Mutating a minibinder against a NifX family protein

The target was a predicted Fe-Mo cluster-binding protein of the NifX family, from Eubacteriales.

Target sequence: MANDIYRVAVASSDGIVVNSHFGRAGKFYIYQISEEEELKLIEERKVVPVCEGGNHNDEKLNENLNRLKDCDFILASRIGDGAAFAASKKGIEGFEIPGIIEESILQLLKYIKLKKLFE

Starting binder sequence: SFVRLYRRAEERVLERHPALGFFFYKILLAVAERLRESPGASPEELLERVGEEFAGDDPRRRRAFAELFRLYREEERAAQ

Backbone model:
């Protein structure tokens, strides 16, 4: 029986809390997570913020999303509607779940499990 | 039931606000819990109060909840 394993990119400035806006984040903490609530930090991935310097373009958004294509989910304190839509077209679902990273991930897992019950 | 109508409204609003799935999930859980504790309570009235509480003073979340609430009322009326 296969366990579902997911990868979650967490926008965080300190590796402790989900505190960063997706477009301003310079770093993502990549977690491998399971439905049995096993969480493992596997990478700190640096990116150039989409909105650095006050201006951005769709090329930077696309580049950052491509750097996250191995992930199923993005957690951030804020994700704009346009960025969330662009991520969804690449198969990456975004969620605004601020809080302590491990607690936010556990809440995401509860949500995922509930969605499966409706399918 | 409340959950079914809510989920229909939620699906429609998430097309416009894809990252707010957890926001709407927390509202659903809170209303469902209050309905279990008070079976005679109005789902519509509970949804309005809970949703406004969770949206707080965030303009984007207030707009997104207002959209969901309108769609829920449409679903509720269509089901009667």
């Amino acid at each position: 029986m296969a366990n579902d394993i997911y990868r979650v990119a967490v926008a965080s400035s300190d590796g402790i809390v989900v505190n960063s806006h997706f477009g301003r984040a310079g770093k993502f903490y990549i977690y491998q997570i399971s439905e049995e609530e096993e969480l493992k930090l596997i990478e700190e991935r640096k990116v150039v913020p989409v909105c650095e310097g006050g201006n951005h373009n769709d090329e930077k958004l696309n580049e950052n999303l491509n750097r996250l294509k191995d992930c199923d989910f993005i957690l951030a304190s804020r994700i704009g509607d346009g960025a969330a839509f662009a991520a969804s077209k690449k198969g990456i679902e975004g969620f605004e779940i601020p809080g302590i990273i491990e607690e936010s991930i556990l809440q995401l897992l509860k949500y995922i499990k509930l969605k499966k019950l409706f399918e | 039931s409340f959950v079914r109508l809510y989920r229909r409204a939620e699906e429609r609003v998430l097309e416009r606000h894809p990252a707010l799935g957890f926001f709407f999930y927390k509202i659903l859980l809170a209303v469902a819990e209050r309905l279990r504790e008070s079976p005679g309570a109005s789902p519509e009235e509970l949804l309005e109060r809970v949703g406004e509480e969770f949206a707080g003073d965030d303009p984007r979340r207030r707009r997104a909840f207002a959209e969901l609430f309108r769609l829920y009322r449409e679903e509720e009326r269509a089901a009667q």

All structures and effects came from comparing computer predictions of the interface, and none was measured.

Trial 1 paired R16→K with F22→H. Binder R16 had only grazed target D81, while binder F22, in helix 2, lay against target I97 and Q107. Predicted affinity decreased. Both new residues kept the same partners, so the contacts did not explain the loss. Polar histidine may have suited I97 less well, but neither mutation was tested alone.

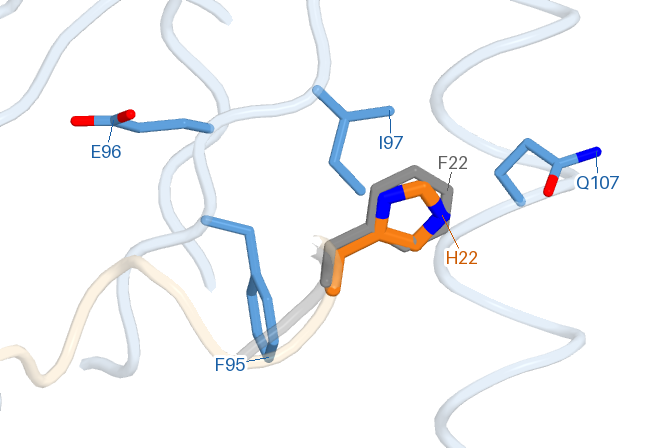
Binder F22→H beside target F95, E96, I97 and Q107, with the old side chain gray, the new one orange and target residues blue. The close-ups each come from a single predicted structure, whose polar contacts are dashed; the description keeps to bonds found in a majority of the models.

Trial 2 made L14→G in binder helix 1, where the leucine had no lasting contact with the target. The mutation was computed to be strongly unfavorable, and the binder could no longer be placed reliably. Glycine makes helices more flexible and offers no side chain for packing, so the binder's own fold may have suffered.

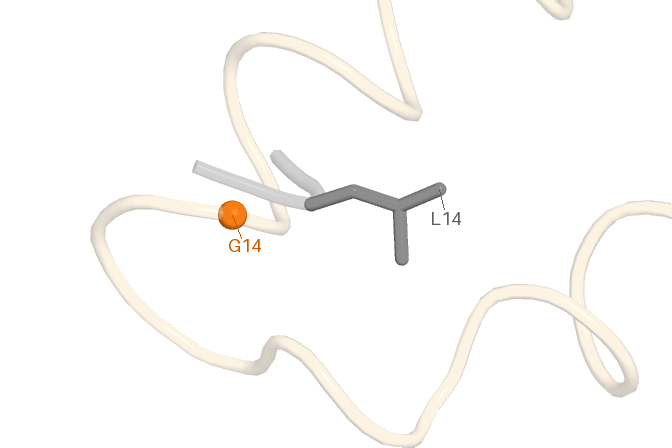
Binder L14→G, with no target residue near enough to draw.

Trial 3 tested R60→K in binder helix 4. The arginine formed salt bridges with target D81 and E96, hydrogen-bonded to the target I79 backbone and rested against the like-charged target R78. Predicted affinity was essentially unchanged, and the current lead kept R60. Lysine lost the R78 contact but preserved the bridges and the hydrogen bond, suggesting that either long, positive side chain could serve.

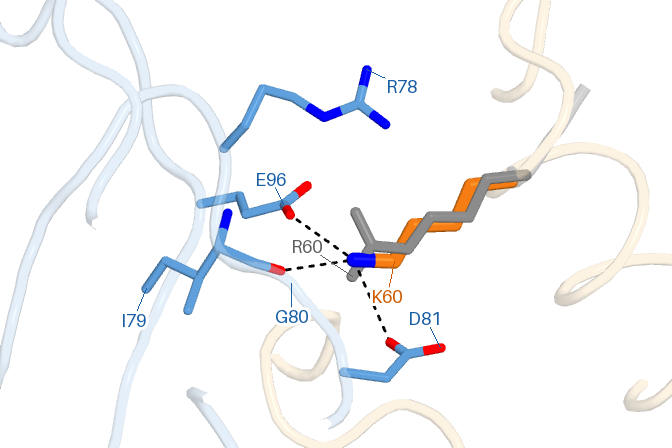
Binder R60→K with target R78, I79, G80, D81 and E96.

Trial 4 introduced Y25→D in binder helix 2, replacing a ring that leaned on target Y111 and L114. The variant was expected to be a weaker binder. Aspartate still met Y111 but lost L114, while binder L20 gained contact with target E96. A short, charged side chain probably covered this hydrophobic patch poorly.

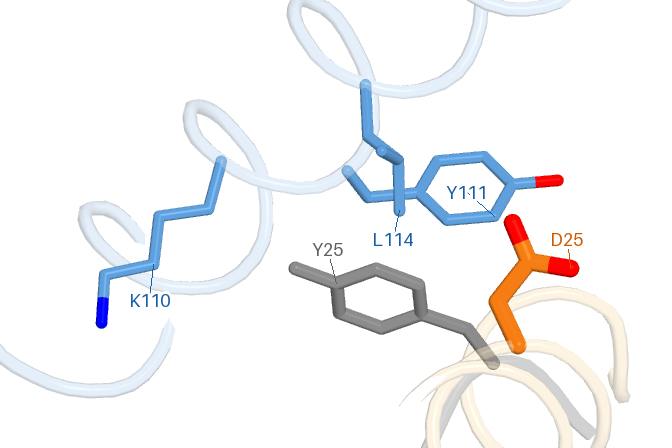
Binder Y25→D with target K110, Y111 and L114.

In trial 5, D58→K reversed the charge of a binder loop residue that formed a salt bridge with target R78. Predicted affinity decreased sharply. Lysine found no steady partner, and binder H17 lost its packing against target D81. The likely cause was the exchange of an attractive charge pair for a repulsive one.

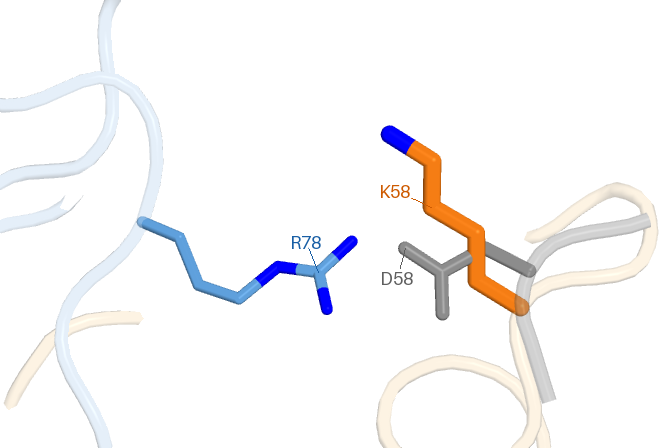
Binder D58→K with target R78.

Trial 6 combined R7→I and P18→L. Binder R7, in helix 1, had touched target F118, and binder P18 sat against target A84 and F85 at the start of helix 2. The pair was computed to be highly unfavorable, and no dependable binding arrangement emerged. Proline may have both initiated the helix and fitted that surface, though the two effects could not be separated.

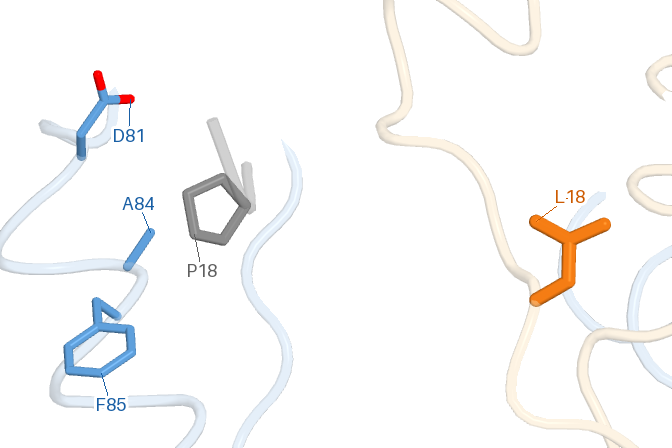
Binder P18→L, laid onto the earlier design's pose, with target D81, A84 and F85.

Trial 7 made R16→P at the end of binder helix 1, where arginine only brushed target D81. A much weaker binder was expected, and its position on the target became uncertain. Proline lacks the backbone hydrogen that helical bonding needs, so it may have distorted the approach to the binder's H17 and P18.

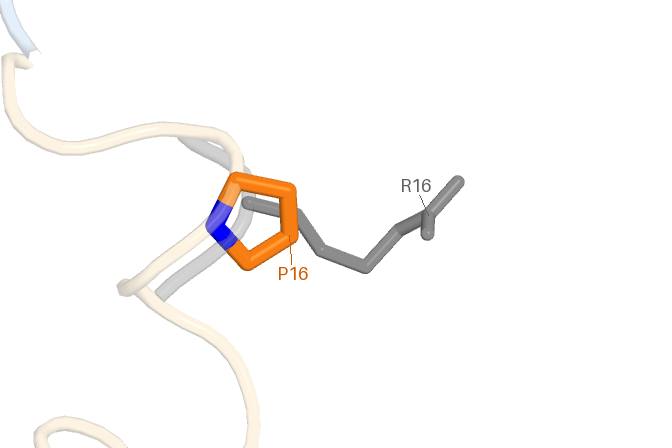
Binder R16→P, with no target residue close enough to show.

Trial 8 tested A19→K in binder helix 2. The alanine nestled against target I79, and its backbone hydrogen-bonded to that of target E96. Predicted affinity decreased greatly, with no trustworthy placement of the binder. With the backbones so close, there was probably no room for lysine.

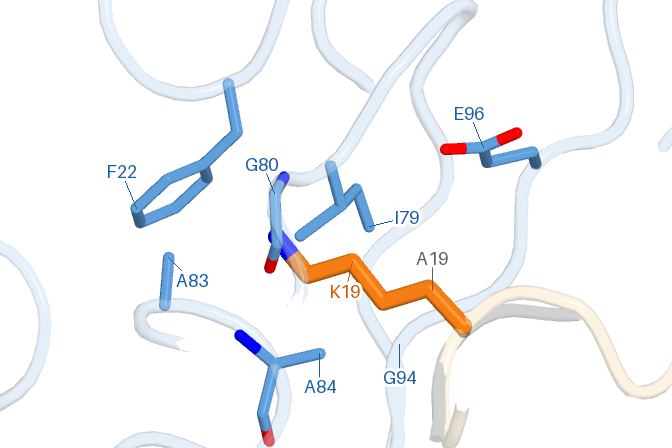
Binder A19→K, laid onto the earlier design's pose, with target residues including I79, G80, A84, G94 and E96.

Trial 9 changed the binder's salt-bridge partner for target R78 through D58→W. This was computed to be unfavorable. Tryptophan lay against R78, and binder R60 no longer sat close to that like charge. Packing apparently could not replace the salt bridge, and both mutations at position 58 pointed to a preference for negative charge.

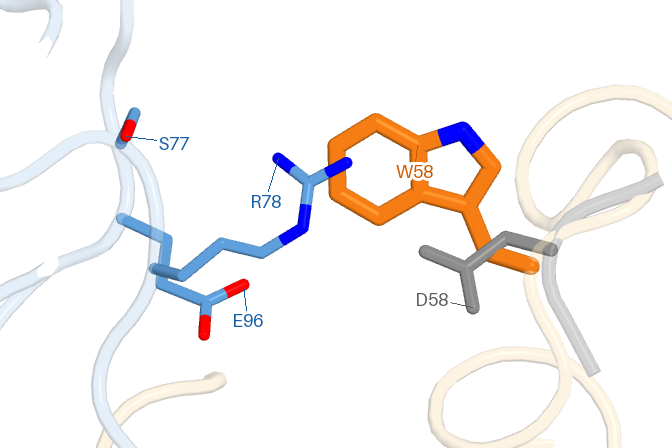
Binder D58→W with target S77, R78 and E96.

Trial 10, still on the starting design, made G21→N in binder helix 2, where glycine scarcely reached target Y111. Predicted affinity increased, and the variant became the current lead. Asparagine hydrogen-bonded to target E93 and the G94 backbone and packed against target F95. Binder F22 gained contact with Y111, while binder A19 traded its backbone bond to target E96 for packing. The gain plausibly came from the amide engaging polar groups along the target strand.

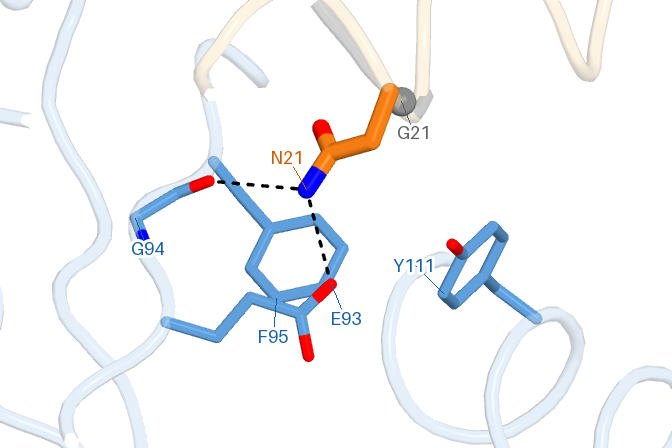
Binder G21→N with target E93, G94, F95 and Y111.

In trial 11, H17→T replaced a binder loop residue that both hydrogen-bonded to and pressed against target D81. The mutation was computed to be roughly neutral and was not kept. Threonine retained the packing without the bond, and binder A19 lost contact with target E96. The histidine's bond therefore seemed to contribute little here.

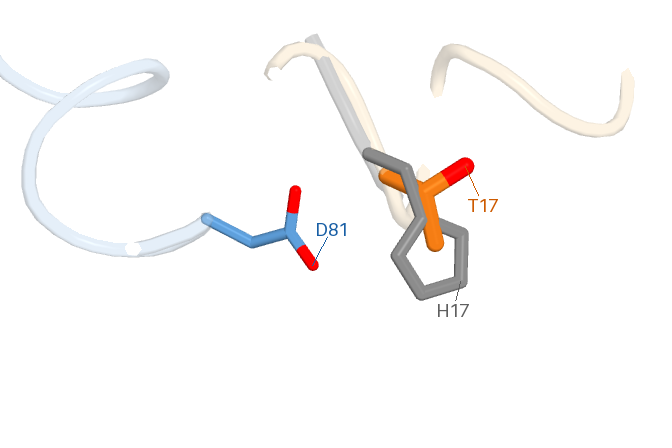
Binder H17→T with target D81.

Trial 12 joined R7→A with N21→P. Binder R7 had rested on target F118, and binder N21 engaged target E93, G94 and F95. The result was expected to be a weaker binder than the current lead. Alanine lost F118, and proline kept only F95. Contact with target D81 shifted from binder H17 to P18 and A19, and A19 left target E96. Losing the asparagine's hydrogen bonds was a plausible cause, but the shorter residue at position 7 may also have mattered.

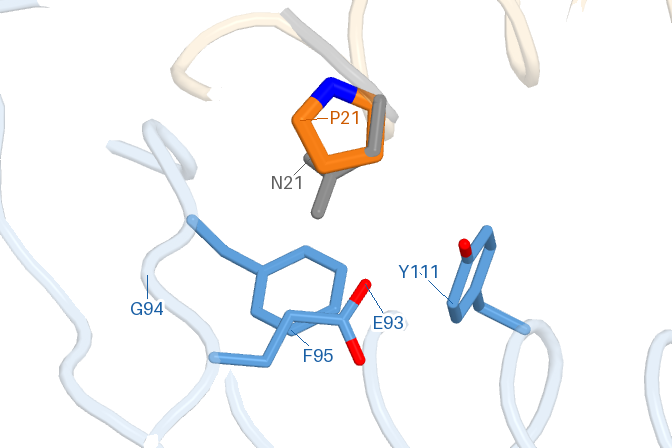
Binder N21→P with target E93, G94, F95 and Y111.

Trial 13 combined R7→L and A19→S, at binder positions that touched target F118 and E96, respectively. The pair was computed to be favorable, and both joined N21 in the current lead. Leucine kept the F118 contact, while serine packed against target I79 and D81 and hydrogen-bonded to D81 through both side chain and backbone. Binder E10 gained a salt bridge with target K115, binder P18 reached D81, and binder R60 lost its bridge to D81. Leucine may have suited the aromatic ring, and serine added bonding with little bulk, but neither could be credited alone.

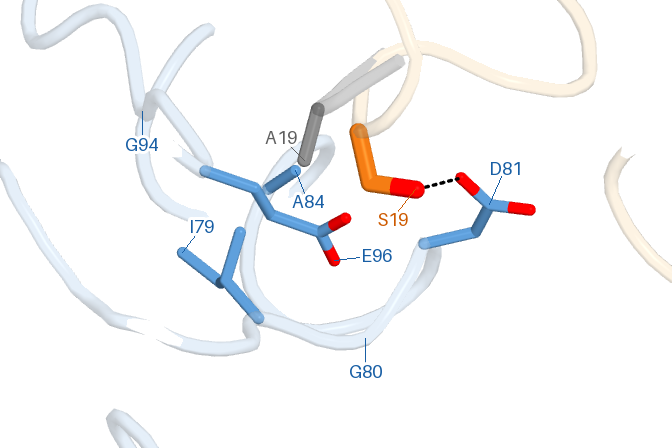
Binder A19→S with target I79, G80, D81, A84, G94 and E96.

Trial 14 made L20→A in binder helix 2, shortening a side chain that only skimmed target E96. Predicted affinity increased, so the current lead took on A20. Alanine made no steady target contact, which left the gain unexplained by the interface. Perhaps it removed unneeded bulk while still favoring the helix.

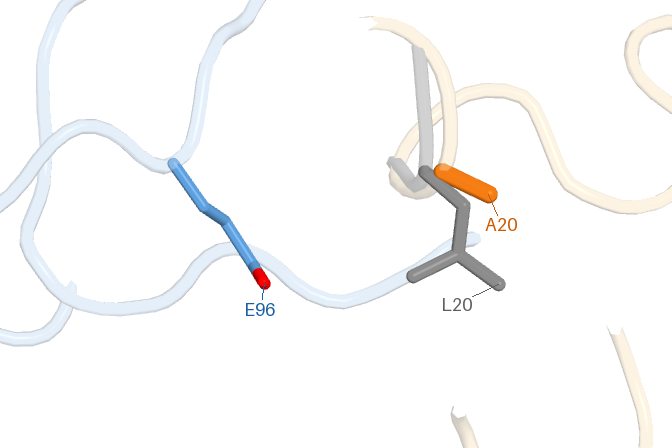
Binder L20→A with target E96.

Trial 15 tested F22→V, where the binder's ring now lay among target F95, I97, Q107 and Y111. This variant was expected to be a far weaker binder. Valine held F95 and I97 but lost Q107 and Y111. Binder S19 also stopped packing against target D81, and binder R61 lost its salt bridge with target E96. Valine was probably too small to fill the site. Together with the histidine variant, this suggested a need for both size and hydrophobicity.

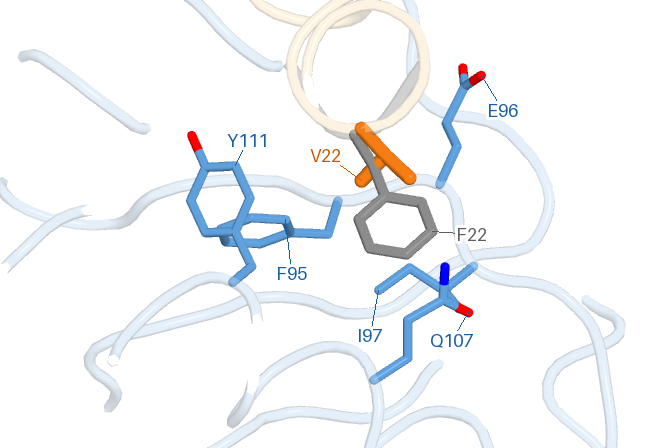
Binder F22→V with target F95, E96, I97, Q107 and Y111.

Trial 16 paired E15→L in binder helix 1 with L29→F in helix 2. The old residues had made only glancing contact with target F85 and L114, respectively. Predicted affinity decreased steeply. Binder L15 remained marginal, and F29 met target K110. Binder Y6 gained packing and a hydrogen bond with target Y111, but binder E10 came near the like-charged target E93, and target D81 lost its bond to binder H17 and its packing with S19. The binder may have shifted into a poorer fit, through either mutation or both.

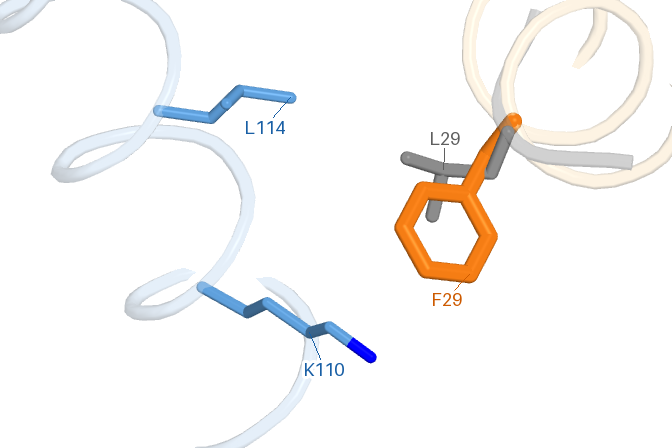
Binder L29→F with target K110 and L114.

The best design overall came from trial 14 and carried R7→L, A19→S, L20→A and G21→N. Its interface was predicted with confidence, and it was expected to be a much stronger binder than the starting design.

Final binder sequence: SFVRLYLRAEERVLERHPSANFFFYKILLAVAERLRESPGASPEELLERVGEEFAGDDPRRRRAFAELFRLYREEERAAQ

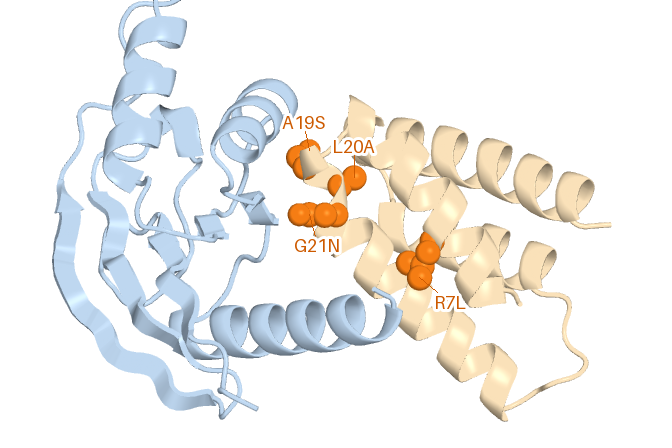
The final complex, with the target pale blue, the binder pale orange and side chains that differ from the start as orange spheres.

For this target, the predictions favored an interface carried by binder helix 2: proline at 18 against target A84 and F85, a small residue such as serine at 19 beside target I79 and D81, alanine over leucine at 20, and asparagine at 21 bonding to the target strand. They also favored aromatic rings at binder positions 22 and 25, covering target F95, I97, Q107, Y111 and L114. Around this core, the preferred design placed binder L7 on target F118, a negative residue at 58 opposite target R78, and positive residues at 60 and 61 near target E96. The predictions disfavored lysine at binder position 19, smaller or more polar replacements for the rings, loss of the charge at 58, and glycine at 14 or proline at 16, even though those two positions made little or no contact with the target.